# Fitting a minibinder to a PqqD family protein

The surface this binder covers is a run of beta strands beside a hydrophobic patch of helices, with acidic side chains scattered around it. It belongs to a PqqD family protein from a Rhodospirillaceae bacterium. The 68-residue minibinder meets it with two helices and a short strand.

Target sequence: MSRYRRRPGINETPVEEELFLIAGDSGDIFHLDQLAMSIWRALEQPSSIAELSALFAEAFPDVDPGILTKDLAAAIETLLNGDLIEVCD

Starting binder: DPNLTKEEIIELYDESLEILREFPEEIRKTSGDFIVHYIKNEEFKRDLRALLKYYQELTRALEELQNQ

Predicted starting complex, target first:
Amino acid sequence: MSRYRRRPGINETPVEEELFLIAGDSGDIFHLDQLAMSIWRALEQPSSIAELSALFAEAFPDVDPGILTKDLAAAIETLLNGDLIEVCD
Amino acid sequence: DPNLTKEEIIELYDESLEILREFPEEIRKTSGDFIVHYIKNEEFKRDLRALLKYYQELTRALEELQNQ
Repeated sequence: MSRYRRRPGINETPVEEELFLIAGDSGDIFHLDQLAMSIWRALEQPSSIAELSALFAEAFPDVDPGILTKDLAAAIETLLNGDLIEVCD
Repeated sequence: DPNLTKEEIIELYDESLEILREFPEEIRKTSGDFIVHYIKNEEFKRDLRALLKYYQELTRALEELQNQ
């Protein structure tokens, strides 16, 4: 089971309930909606998609778990492609 | 900035925040990405990076004033 963690050197600027990330090396900028910001914050601890899904299902009991897992997987893919997070283990 | 009054810092903070509130809608429209949006335009990215840095400085200055 793959786990993910934040890469070092990412600048974070919260603006209200959303977040901008700036990659330290490239200067690339990513904007995270409220759900994506929550995912980013949870990745302060290395986590798998399964672990994130369990955490967020407990935190958001009114959201369809299938939709939540799909959104988590999509967010993780985008963060990986942006070199904002990395696979660990 | 040592020459700025508290009221001037608040005004600049409010102005920068208003500008930043408009960006998420524009970003979402042009990105095509889901909930995490990469900003492609280099001139826009440069301006946004500068604005975000300025906003962080204003936020820090306001926090210092509130702690006095």

All structures and binding outcomes here are computed predictions, with no affinity measurements behind them.

## 1. Positions 20, 48 and 56

Histidine in place of Leu20, methionine in place of Leu48 and glutamate in place of Gln56 are predicted to be damaging. Originally, the leucines cover target Val15, Phe20 and Ile29, while the glutamine hydrogen-bonds to target Glu12 and Thr13. The variant cannot be placed reliably, so its contacts are unknown.

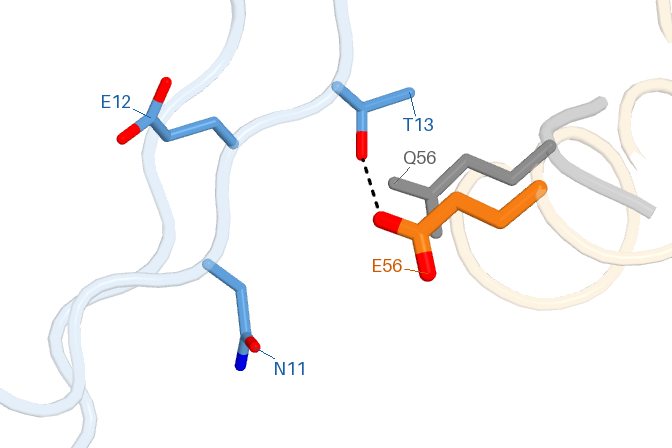
Gln56 (gray) becomes glutamate (orange) beside target Asn11, Glu12 and Thr13 (blue). The close-ups each come from a single predicted structure, whose polar contacts are dashed; the description keeps to bonds found in a majority of the models.

## 2. Positions 49 and 52

Glutamate in place of both Arg49 and Leu52 comes out far behind in the prediction. The arginine bonds to target Gly27's backbone, and the leucine touches target Thr13 and Phe20. The new arrangement is uncertain, but negative charges plausibly suit this greasy, acid-edged patch poorly.

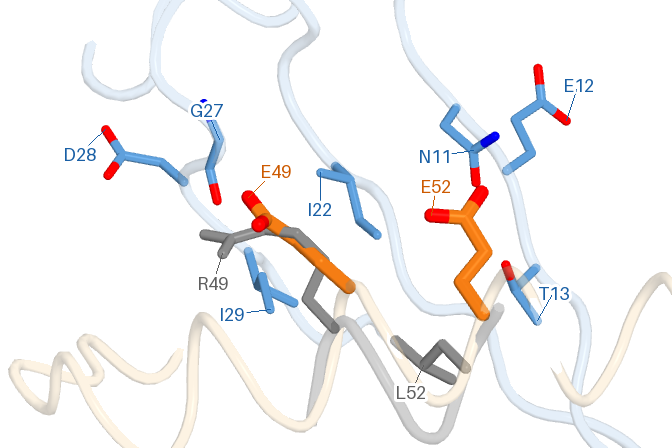
Glutamates replace Arg49 and Leu52 near target Thr13 and Gly27, overlaid on the earlier complex.

## 3. Positions 24 and 29

Isoleucine in place of Pro24, with arginine in place of Lys29, is predicted to be highly advantageous. Position 24 keeps target His31 and trades Glu18 for Phe20, a natural partner for a hydrophobic branch. That may explain the gain, since position 29 has no lasting contact, but neither replacement is tested alone. Both carry forward.

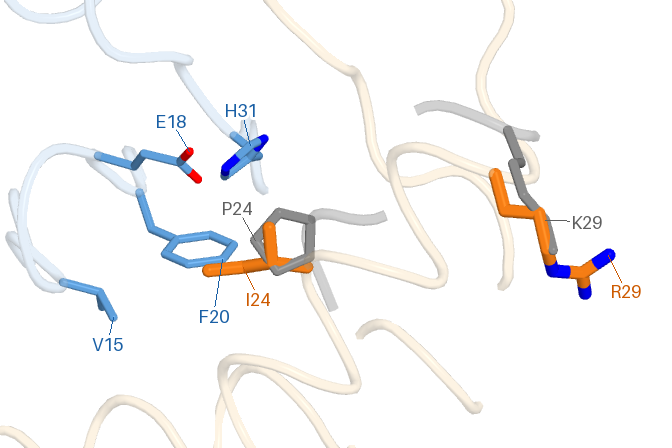
Pro24 becomes isoleucine and Lys29 arginine, with target Phe20 and His31 shown.

## 4. Positions 17 and 27

Glycine in place of Leu17 and leucine in place of Ile27 come out far behind the best design so far. Position 17 loses target Glu16, and position 27 keeps target His31 but loses Phe20. Glycine may also loosen the helix.

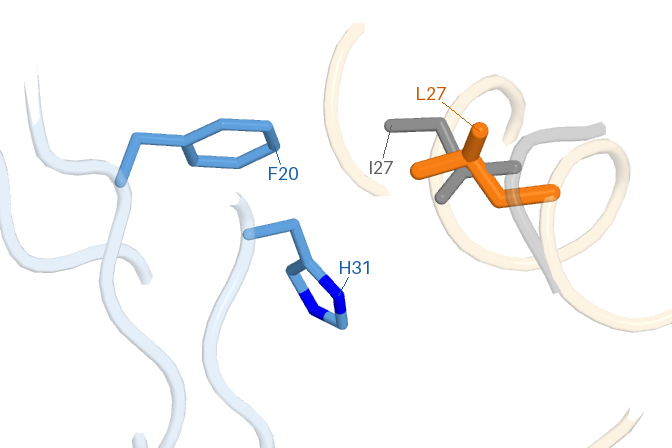
Ile27 becomes leucine beside target Phe20 and His31.

## 5. Positions 21 and 28

Alanine in place of Arg21 and asparagine in place of Arg28 are predicted to be very damaging. Salt bridges to target Glu16 and Glu18 disappear, suggesting that these acids favor long, positive partners.

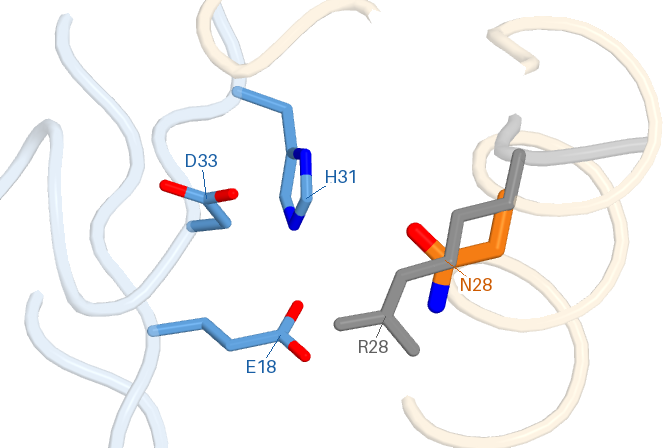
Arg28 becomes asparagine near target Glu18 and His31.

## 6. Positions 24 and 36

With alanine in place of Ile24 and glutamate in place of Val36, the variant falls far behind. Alanine only grazes target Phe20 and His31. Glutamate makes a backbone bond but gives up valine's pocket among target Phe30, Leu32, Thr78 and Leu79, probably a poor home for a charge.

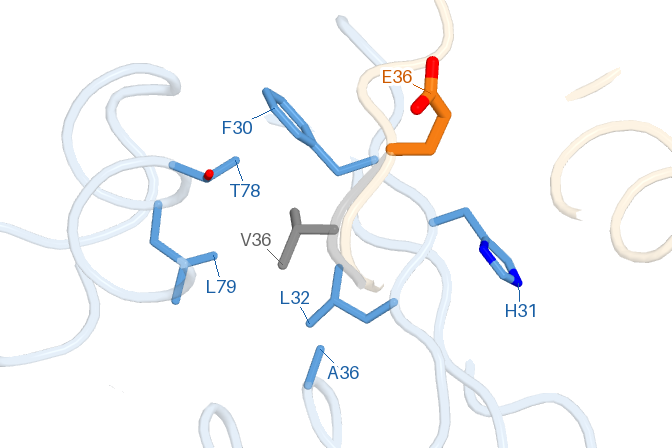
Val36 becomes glutamate near target Phe30, Leu32 and Leu79.

## 7. Positions 35 and 52

Threonine in place of Ile35 and phenylalanine in place of Leu52 come out behind. The ring adds target Ile22 and Ile29, but the smaller, polar threonine loses target Leu35, Ala36 and Ala75, which may outweigh that gain.

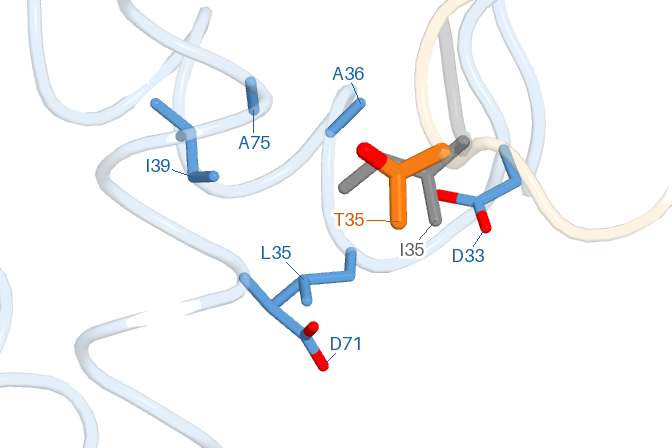
Ile35 becomes threonine near target Asp33, Leu35 and Ala75.

## 8. Positions 20, 36 and 38

Methionine in place of Leu20, phenylalanine in place of Val36 and histidine in place of Tyr38 are predicted to be strongly damaging. Methionine gains target Phe20, but position 36 shifts from target Phe30 toward Ala36 and Ala75, and histidine lacks tyrosine's hydrogen bond to target Asp28. Phenylalanine may be too bulky for valine's pocket.

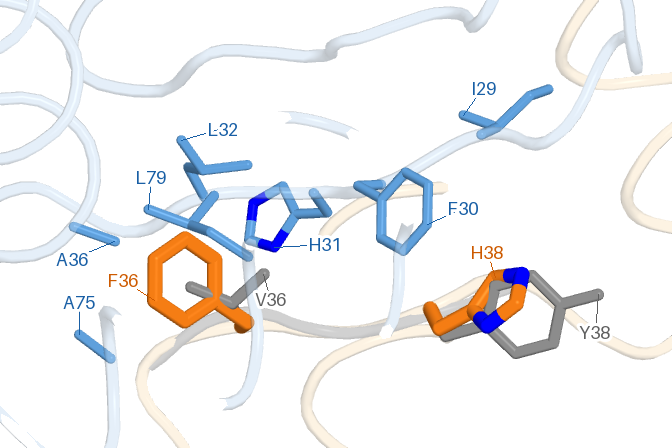
Val36 becomes phenylalanine and Tyr38 histidine around target Phe30 and Leu32.

## 9. Positions 24, 38 and 56

Phenylalanine in place of Ile24, tryptophan in place of Tyr38 and tyrosine in place of Gln56 come out far behind. The first two rings reach more target residues, but the hydrogen bond to target Asp28 goes, and position 56 loses its faint contact. Touching more surface is apparently not enough.

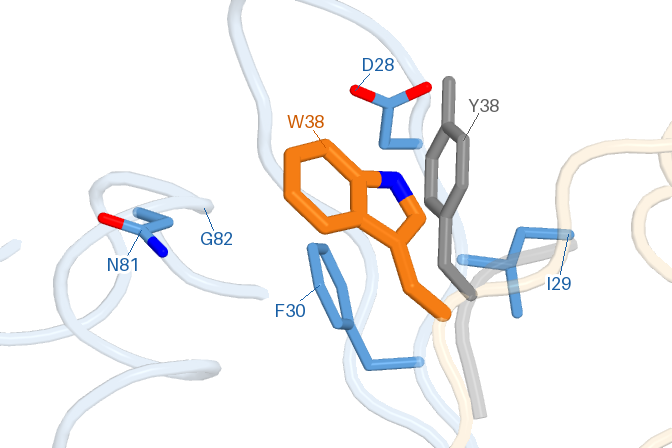
Tyr38 becomes tryptophan near target Asp28, Phe30 and Asn81.

## 10. Positions 35 and 36

Valine in place of Ile35 and isoleucine in place of Val36 are predicted to be damaging. Shortening position 35 loses target Leu35 and Ala75, while lengthening position 36 adds only target Ala36, seemingly a poor trade.

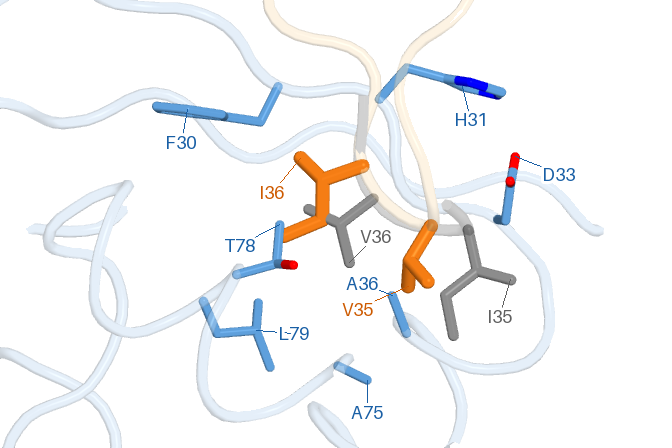
Ile35 becomes valine and Val36 isoleucine near target Ala36 and Ala75.

## 11. Positions 35, 37 and 66

Arginine in place of Ile35, with alanine in place of both His37 and Gln66, comes out ahead in the prediction. Arginine gives up target Ala36 and Ala75 but forms salt bridges to Asp33 and Asp71, a plausible though unisolated source of the gain. Ala37 retains only the backbone bond to target His31, and position 66 stays outside the interface. All three replacements carry forward.

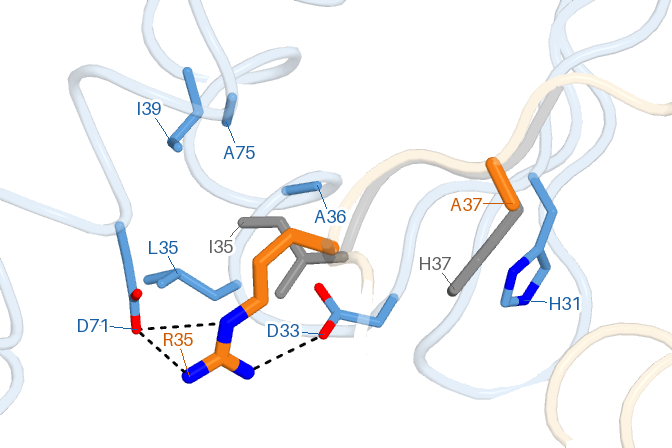
Ile35 becomes arginine and His37 alanine near target His31, Asp33 and Asp71.

## 12. Positions 20 and 35

Isoleucine in place of Leu20 and glutamine in place of Arg35 are predicted to be very damaging. Position 20 still touches target Val15. Neutral glutamine keeps the backbone bond to target Asp33 but neither salt bridge, the likelier cause.

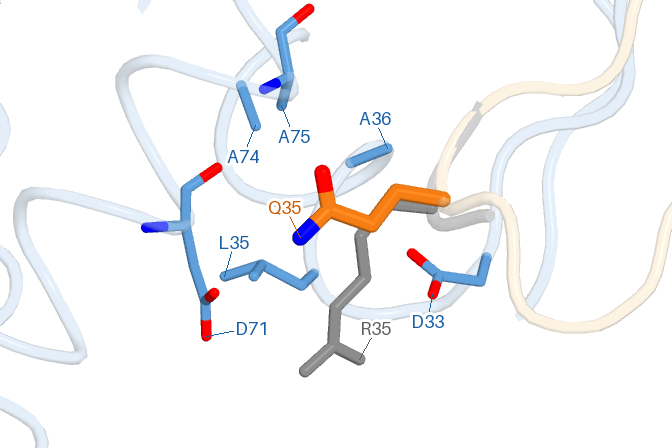
Arg35 becomes glutamine near target Asp33 and Asp71.

## 13. Positions 21 and 45

Aspartate in place of Arg21 and histidine in place of Lys45 leave the variant far behind. Aspartate faces target Glu16 with a like charge, probably turning attraction into repulsion. Histidine finds hydrogen bonds to the target backbone but loses lysine's salt bridge to target Asp28.

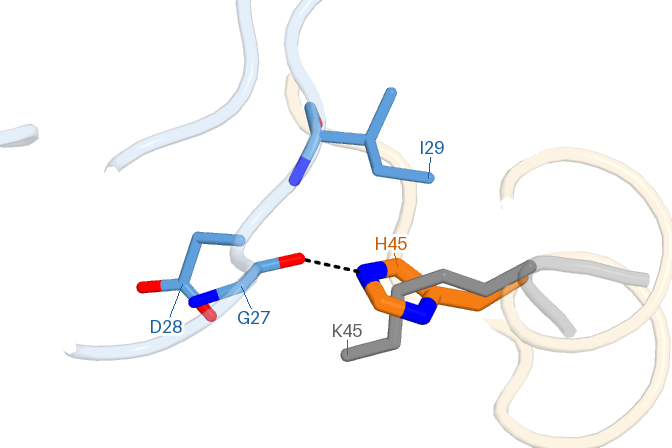
Lys45 becomes histidine beside target Gly27, Asp28 and Ile29.

## 14. Positions 17, 38 and 39

Phenylalanine in place of both Leu17 and Tyr38, with valine in place of Ile39, comes out behind. Valine preserves the contacts with target Ile29, but removing tyrosine's hydroxyl costs the bond to target Asp28. Phe17 reaches target Val15 as binder Leu20 and Tyr55 lose it, perhaps through crowding.

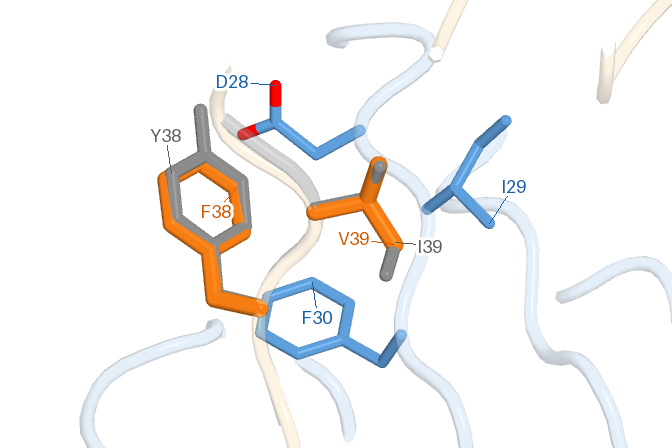
Tyr38 becomes phenylalanine and Ile39 valine along target Asp28, Ile29 and Phe30.

## 15. Positions 28 and 35

Lysine in place of Arg28 and glutamate in place of Arg35 are predicted to be damaging. Lysine maintains the salt bridge to target Glu18. Suspicion therefore falls on glutamate, which loses arginine's bridges and puts negative charge near target Asp71.

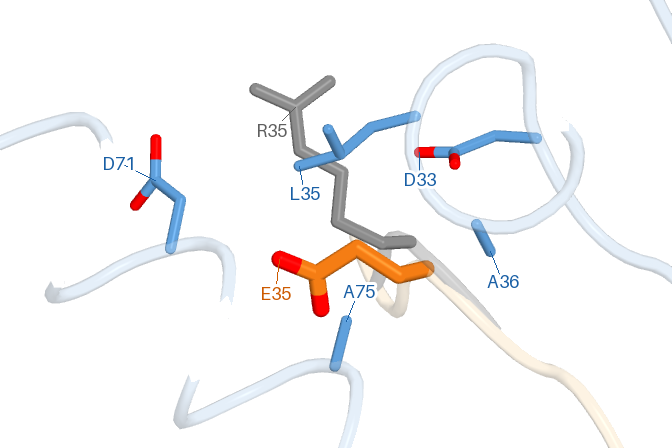
Arg35 becomes glutamate near target Asp33 and Asp71.

## 16. Positions 38 and 55

Lysine in place of Tyr38 and phenylalanine in place of Tyr55 are predicted to be advantageous. Lysine still lies against target Phe30 and exchanges the hydrogen bond to Asp28 for a salt bridge, which may suit that acid better. Phe55 keeps target Val15 but leaves Thr13. Both carry forward, their separate effects unknown.

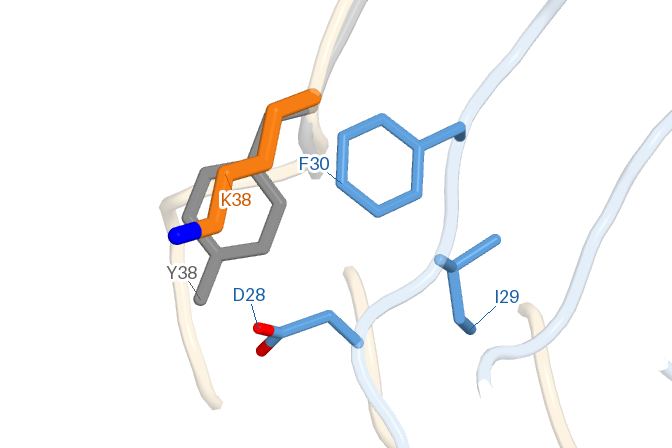
Tyr38 becomes lysine beside target Asp28 and Phe30.

## 17. Positions 10 and 52

Glutamate in place of Ile10 and isoleucine in place of Leu52 are predicted to be tolerated, coming out about level. Position 10 has no stable target contact either way. Ile52 stays hydrophobic and adds target Ile22, perhaps offsetting contacts lost by binder Gln56. The best design so far is unchanged.

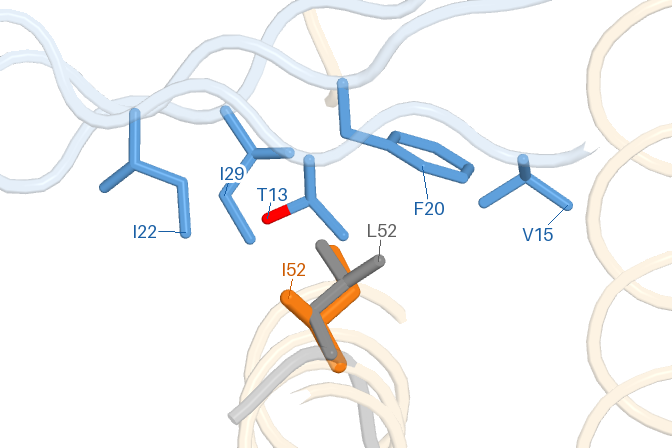
Leu52 becomes isoleucine near target Thr13, Phe20 and Ile22.

## 18. Positions 35 and 36

Lysine in place of Arg35 and leucine in place of Val36 come out far behind. Although positive, lysine bridges neither target Asp33 nor Asp71, suggesting that arginine's longer, forked tip matters. Leucine trades target Ala75 for Ala36 and may fit less well.

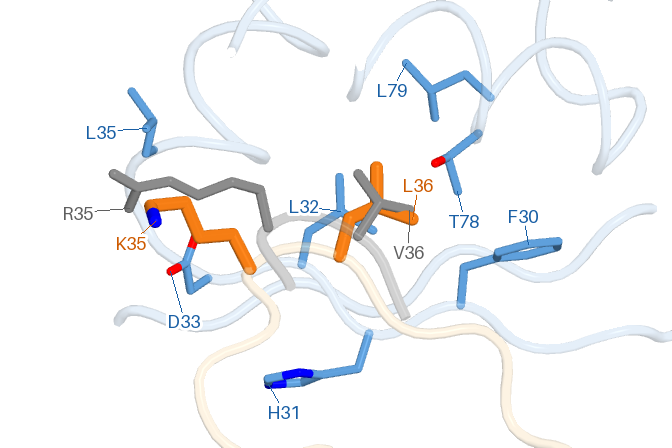
Arg35 becomes lysine and Val36 leucine near target Leu32, Asp33 and Leu79.

## What this target wants

The best design overall is variant 16, far ahead of the start in the prediction. It carries Ile24, Arg29, Arg35, Ala37, Lys38, Phe55 and Ala66.

Final binder: DPNLTKEEIIELYDESLEILREFIEEIRRTSGDFRVAKIKNEEFKRDLRALLKYFQELTRALEELANQ

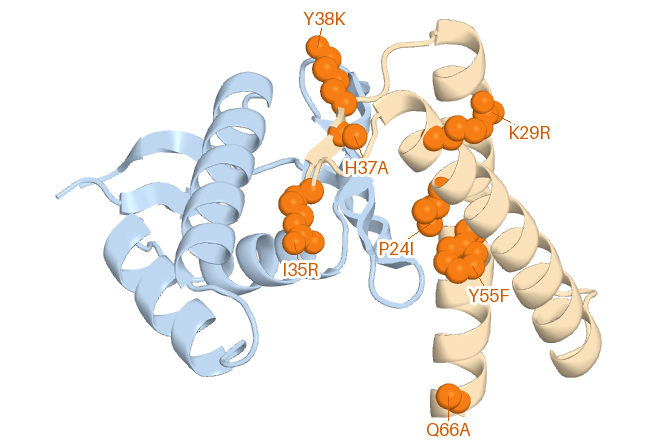
The final complex, with the target pale blue, the binder pale orange and changed side chains as orange spheres.

The predictions favor a binder whose positions 35, 37 and 39 pair backbone to backbone with the target's strand, with compact valine at 36 in the hydrophobic pocket. On the helices, they favor medium-sized hydrophobic side chains at 24, 27, 48 and 52 around target Phe20, with Leu20 and Phe55 covering target Val15.

Around that core, they favor positive charge: Arg21 facing target Glu16, Arg28 facing target Glu18, Lys38 and Lys45 facing target Asp28, and Arg35 spanning target Asp33 and Asp71.

They disfavor acids at the interface, lost salt bridges and larger side chains at 36. Because every variant combines replacements, each preference remains an inference.